Editing a minibinder against a Planctomycetota amidohydrolase

The target is an amidohydrolase from a Planctomycetota bacterium: MTAESDDPKAILDRAAPQLAHLWMIRTFLKHAEEVQDHDDVLEVPRALFDAIRAAEPSMEAGDYTRALHKLRGKFPKVEAARDLYLARYREISDHTNHQMAALSLDAAVKALGEIISVKGTG

The starting minibinder: MSKKEFLKEAKKELEKILKKRFGGNNSPRMKRFKNMLFDVLEKGADKAIDEGISPKEFVRRFLFDD

Computed backbone of the complex, before any changes:
Amino acid sequence: MTAESDDPKAILDRAAPQLAHLWMIRTFLKHAEEVQDHDDVLEVPRALFDAIRAAEPSMEAGDYTRALHKLRGKFPKVEAARDLYLARYREISDHTNHQMAALSLDAAVKALGEIISVKGTG
Amino acid sequence: MSKKEFLKEAKKELEKILKKRFGGNNSPRMKRFKNMLFDVLEKGADKAIDEGISPKEFVRRFLFDD
Repeated sequence: MTAESDDPKAILDRAAPQLAHLWMIRTFLKHAEEVQDHDDVLEVPRALFDAIRAAEPSMEAGDYTRALHKLRGKFPKVEAARDLYLARYREISDHTNHQMAALSLDAAVKALGEIISVKGTG
Repeated sequence: MSKKEFLKEAKKELEKILKKRFGGNNSPRMKRFKNMLFDVLEKGADKAIDEGISPKEFVRRFLFDD
């Protein structure tokens, strides 16, 4: 029922667990040796971290409207990163860690998108 | 410091930071992610030891560097 409440702080509070999951996934992918040979895939952890950091200064300043705006602005790149990794993770490694990261990334991005989505109509 | 001792201290620091961020969440999914992070942390330890980086500084860079 986000259509009846646009309180940015409440939205960001609901988003925080998903942002923490994205941070963990970013940390794994940044350091995974299997990813180091794939410069295009290294954009995935970068895009995730960029989105997390984009909102931080405004969050710390208590400007939740701006923080949410920044997060929403980065979200298309987060979605693209999710799509890229889902398309590529099997080529990178057969290891179940990459399967888990892919499933978790997909789930976290879907949940985040629903939490921060703008009502699609005026 | 031996590799074993270095990793013990690094894992302890990593767990402390994760507990602070996730409030002690112990779901099966969270435990699996912690193990994934421990695996990657362990693989980077030799380089950190060679560079003379403390376990705490190693974990800080691991989590927060670009």

All structures and binding outcomes here were computed, and none was measured in an experiment.

1. Computed against the starting design, N25L/R29E/F33Y was positive for binding and became the reference for further edits. In the binder's second helix, Y33 kept the old ring's contacts with target M24, I25 and S104 and added a hydrogen bond to target H21. E29 also settled against H21, giving up arginine's bond to target S104, while loop residue L25 made no lasting contact. Engaging the histidine plausibly helped, though no edit was tested alone.

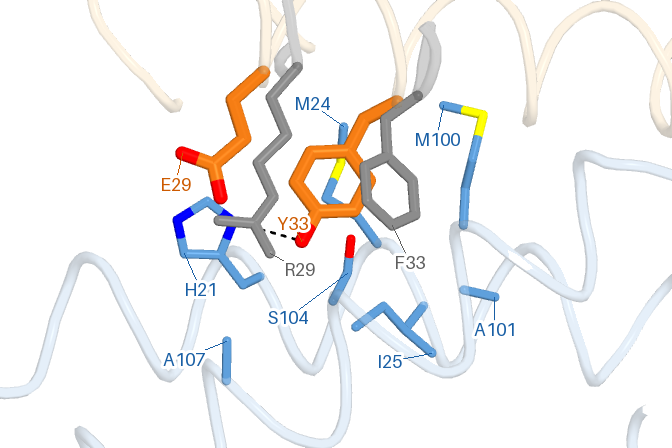
F33Y and R29E near target H21, M24, I25 and S104, with old side chains gray, new ones orange and target residues blue. Each close-up shows one of several predicted models, with close polar atoms joined by dashes; the text goes by what most predictions agree on, which may be fewer bonds.

2. Carrying L18Q/D66R, the binder was predicted to be weaker than the reference. In the first helix, polar Q18 still reached target M24 but lost leucine's contact with target W23. At the binder's tail, R66 traded a salt bridge with target R53 for one with D50, and came close to the target's positively charged R46. Either lost packing or charge repulsion could explain the drop.

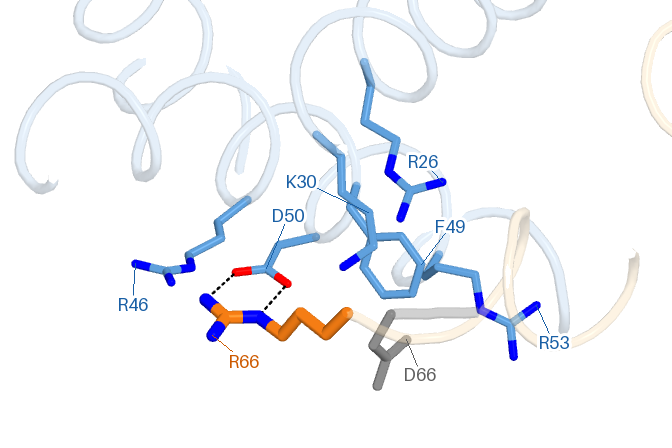
D66R among target K30, R46, F49, D50 and R53.

3. The L18G/E29S/F62I variant was expected to lose affinity. G18 gave up target W23 and M24, S29 only grazed target H21, and I62, in the third helix, held target H31 but lost T27. All three edits shrank a side chain, probably leaving too little of the target covered.

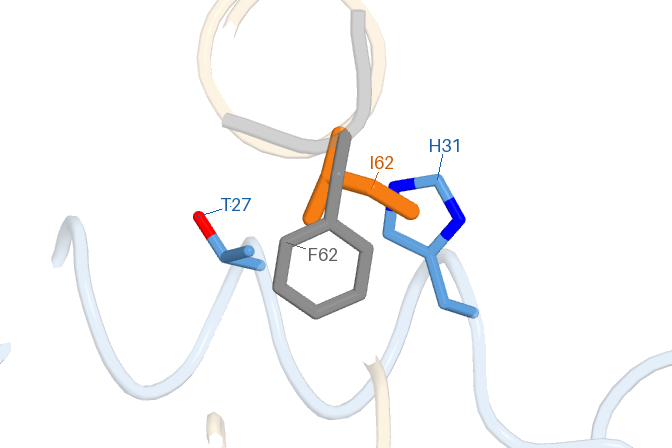
F62I beside target T27 and H31.

4. In the predictions, E29G/L37A seemed to hurt binding badly. Binder E29 had rested against target H21, and L37 against the largely nonpolar patch of target M24, T27 and F28. The variant could not be placed reliably, so its contacts are unknown. Lost packing and a helix loosened by glycine are both possible causes.

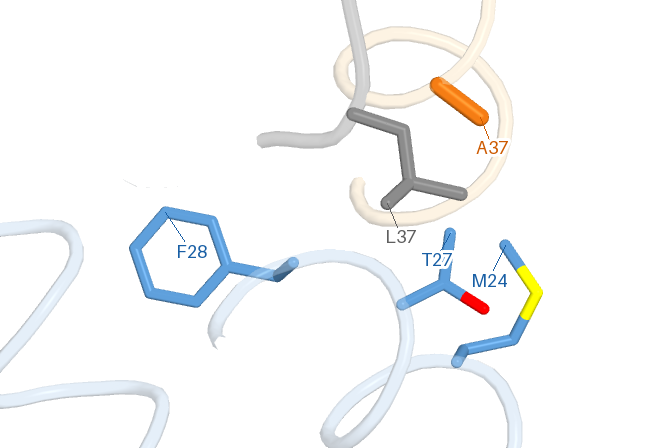
L37A with target M24, T27 and F28.

5. The forecast for F62Q/D66Q was a large setback. Q62 added a hydrogen bond to target H31 but lost the ring's contact with T27. Neutral Q66 lost both the salt bridge to target R53 and the backbone bond to K30, and binder L37 and V40 slipped off target F28. The new bond apparently could not repay these losses.

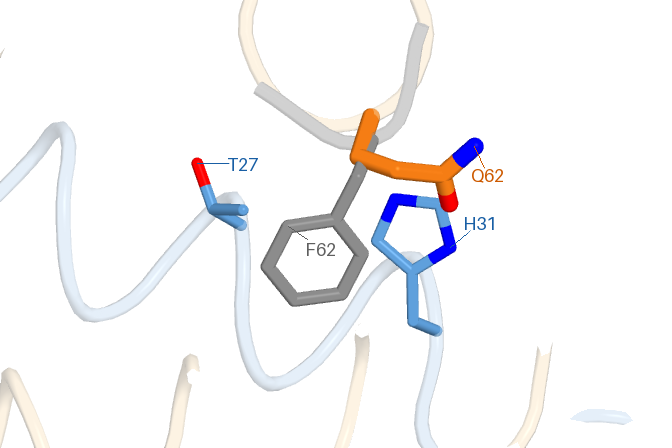
F62Q beside target T27 and H31.

6. Modelled against the reference, Y33F/L37F was strongly negative for binding. Without the hydroxyl, F33 lost target H21 and S104, while F37 met the same target residues as leucine had. The missing hydrogen bond may have mattered, or the bulkier ring at binder position 37 may have fitted poorly.

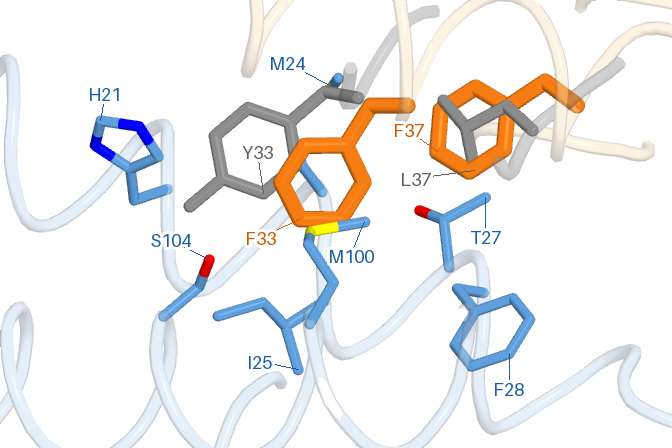
Y33F and L37F with target H21, M24, I25, T27 and F28.

7. With L18Q/K43F, the binder was predicted to be far weaker than the reference. Binder L18 had covered target W23 and M24, while K43, in the second helix, had brushed target E33 and E34. No dependable bound arrangement emerged, so new contacts cannot explain the result, although phenylalanine is an unlikely partner for acidic residues.

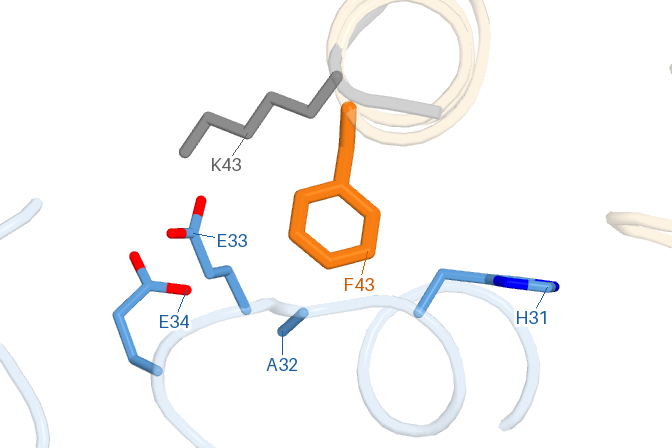
K43F near target H31, A32, E33 and E34, with the variant laid onto the earlier design's pose.

8. The V40H/F62T/F64W variant was expected to lose much of its affinity. In the second helix, H40 hydrogen-bonded to target H31 but lost valine's contact with F28. T62 lost target T27, and W64 met target W23 as phenylalanine had. Binder Y33 also let go of target H21. As in trial 5, new polar contacts seemed a poor exchange for nonpolar packing.

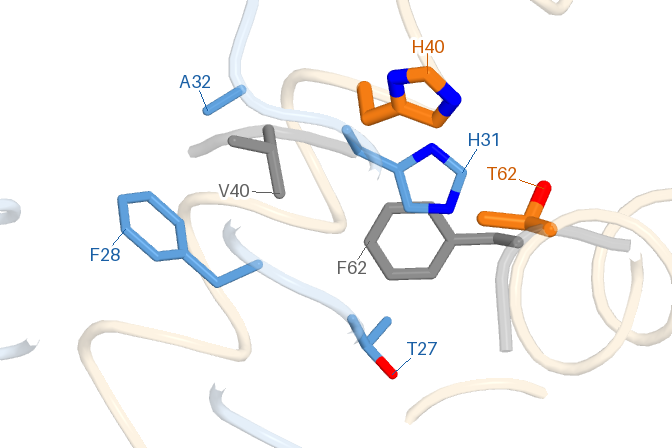
F62T and V40H around target T27, F28, H31 and A32.

9. N26T/R32M appeared to help predicted binding greatly and became the new reference. Binder loop position 26 had no stable target contact before or after, and M32, in the second helix, lay against target M100 as arginine had. Nearby, binder L25 now reached target P17, A20 and H21. Methionine may suit its nonpolar partner better, and threonine may have reshaped the loop, but their contributions cannot be separated.

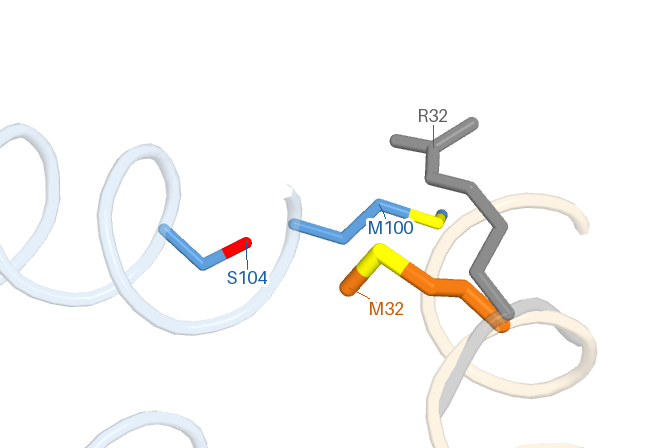
R32M beside target M100 and S104.

10. In computed terms, E29Y/M36W/F64L was a major setback. Y29 stayed against target H21 without glutamate's hydrogen bond, and binder Y33 lost its bond to H21 too. Midway along the second helix, W36 kept target F28 and N97 but lost A101, while L64 only skimmed target W23. A rigid tryptophan may fit less well than flexible methionine, though any of the edits could have been responsible.

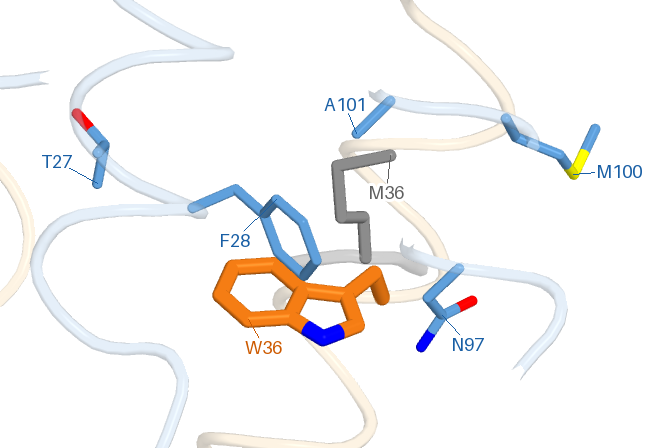
M36W among target F28, N97, M100 and A101.

11. Computed against the reference, E29S/M32E/D65N was sharply negative for binding. S29 lost the hydrogen bond to target H21, and charged E32 hardly reached the nonpolar target M100. In the tail, N65 kept its backbone bond to target R26 and added one to K30, so the losses on the second helix look the likelier cause.

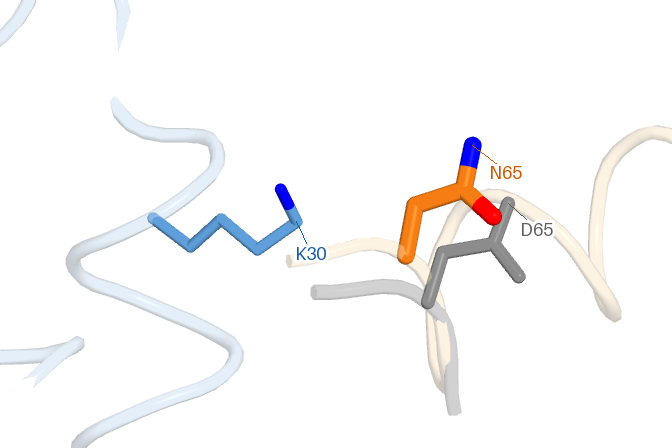
D65N beside target K30.

12. Carrying M30R/D65G, the binder was predicted to be stronger, and it became the reference. Binder M30, in the second helix, had touched target M24, whereas R30 found no regular partner. G65 kept the bond to target R26, which uses the backbone and needs no side chain. Binder M36 gained target M100, while L25 lost target P17. These contacts do not clearly explain the gain.

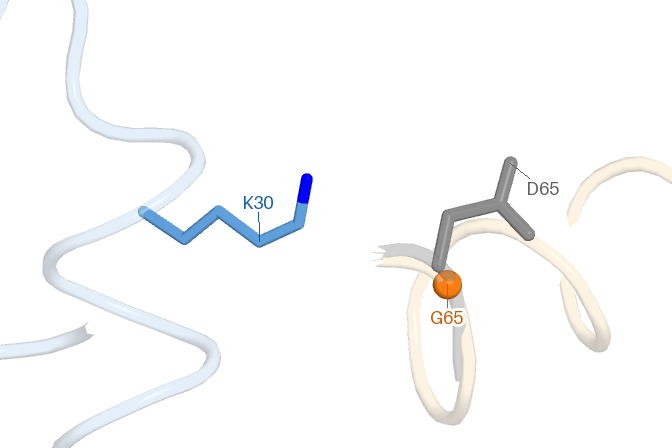
D65G beside target K30.

13. The L18N/L37H/F64H variant was expected to lose affinity. N18 still touched target M24 and H64 still touched target W23. H37 kept target T27 and F28 and even bonded to the backbone of M24. Each edit put a polar group where a hydrophobic one had been, so the cost of shedding water may have outweighed the added bond.

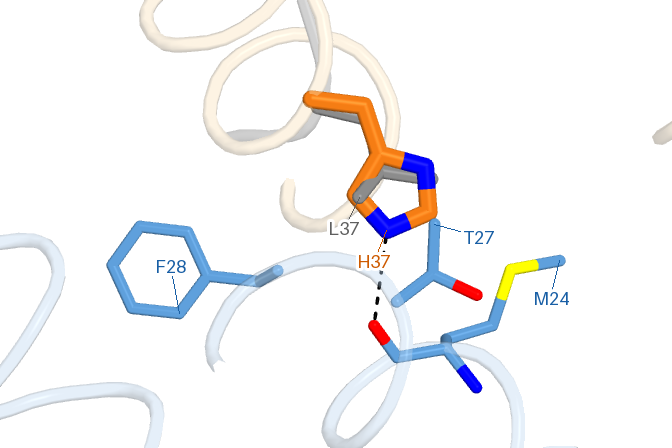
L37H with target M24, T27 and F28.

14. As modelled, E29H/G65P seemed to hurt binding severely. H29 remained beside target H21 but lost the hydrogen bond. P65 leaned on target R26 and K30 without glycine's backbone bond to R26. Proline restricts the backbone and may have kept the tail from its preferred shape, though either lost bond could have contributed.

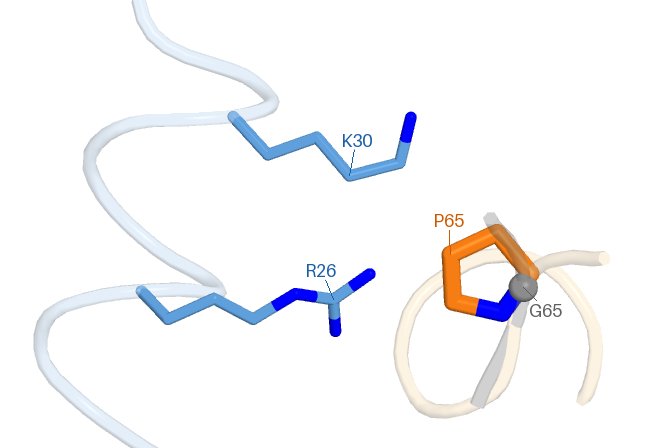
G65P beside target R26 and K30.

15. The prediction for Y33F/L37Q/D66N amounted to a large setback. F33 kept its packing but could not hydrogen-bond to target H21, and neutral N66 lost the salt bridge to target R53. Q37 bonded to the backbone of target M24, as histidine had in trial 13, but again brought polarity to a patch that appears to prefer leucine.

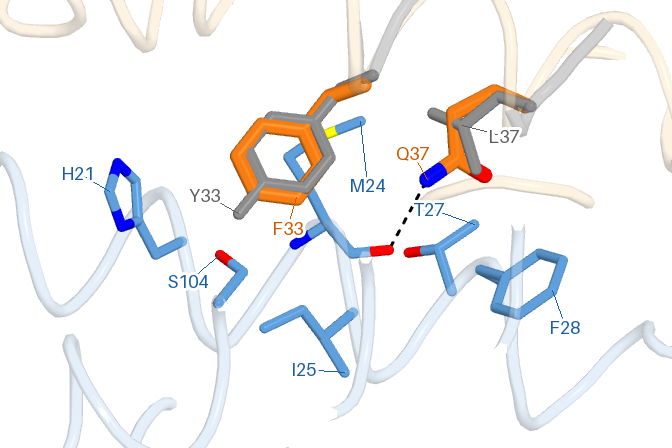
Y33F and L37Q with target H21, M24, I25, T27 and F28.

16. Computed against the reference, A10S/G65D/D66E was about flat for binding and was not kept. Position 10, in the binder's first helix, stayed out of the interface, and D65 retained the backbone bond to target R26. E66 preserved aspartate's bonds to target K30 and R53, suggesting that charge matters more than length there.

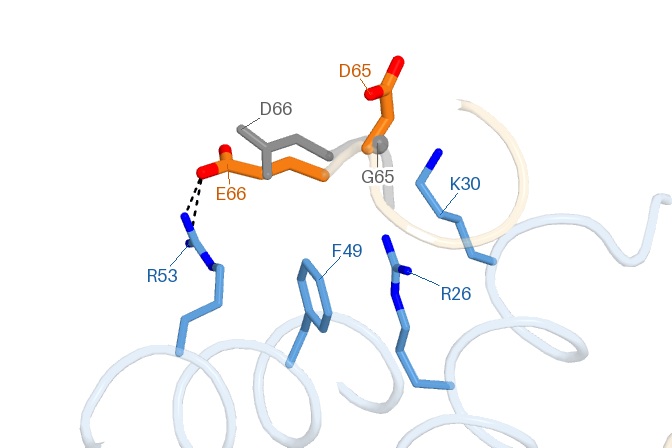
D66E and G65D near target R26, K30, F49 and R53.

The best design came from trial 12. It carried N25L/N26T/R29E/M30R/R32M/F33Y/D65G and was predicted to bind far better than the start: MSKKEFLKEAKKELEKILKKRFGGLTSPERKMYKNMLFDVLEKGADKAIDEGISPKEFVRRFLFGD

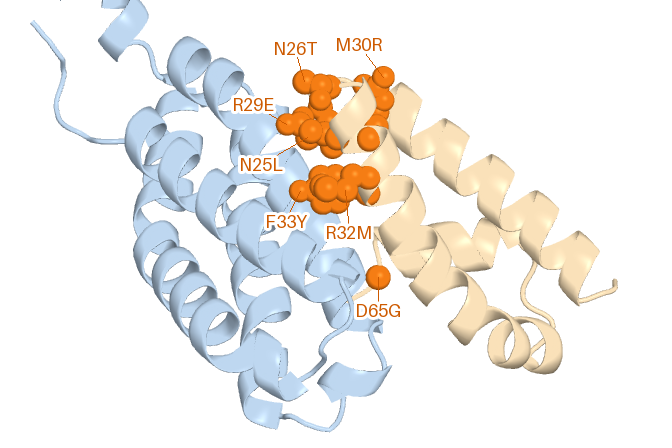
The final complex, with the target pale blue, the binder pale orange and side chains that differ from the start as orange spheres.

The predictions favor a binder whose second helix lays hydrophobic side chains across the target: M32 on target M100, and M36, L37 and V40 around target F28. On either side, binder L18, F22, L25 and F64 cover the target stretch from A20 to M24, while binder F62 spans target T27 and H31.

The favored polar contacts are hydrogen bonds from binder E29 and Y33 to target H21, backbone bonds from the binder's tail to target R26 and K30, and an acid at binder position 66 facing target R53. Because edits always came in groups, these preferences are inferences. Taken together, the predictions argue against shrinking the contacting hydrophobic residues, putting large rings at binder positions 36 or 37, removing the terminal acidic side chain, or giving up nonpolar packing for an extra hydrogen bond.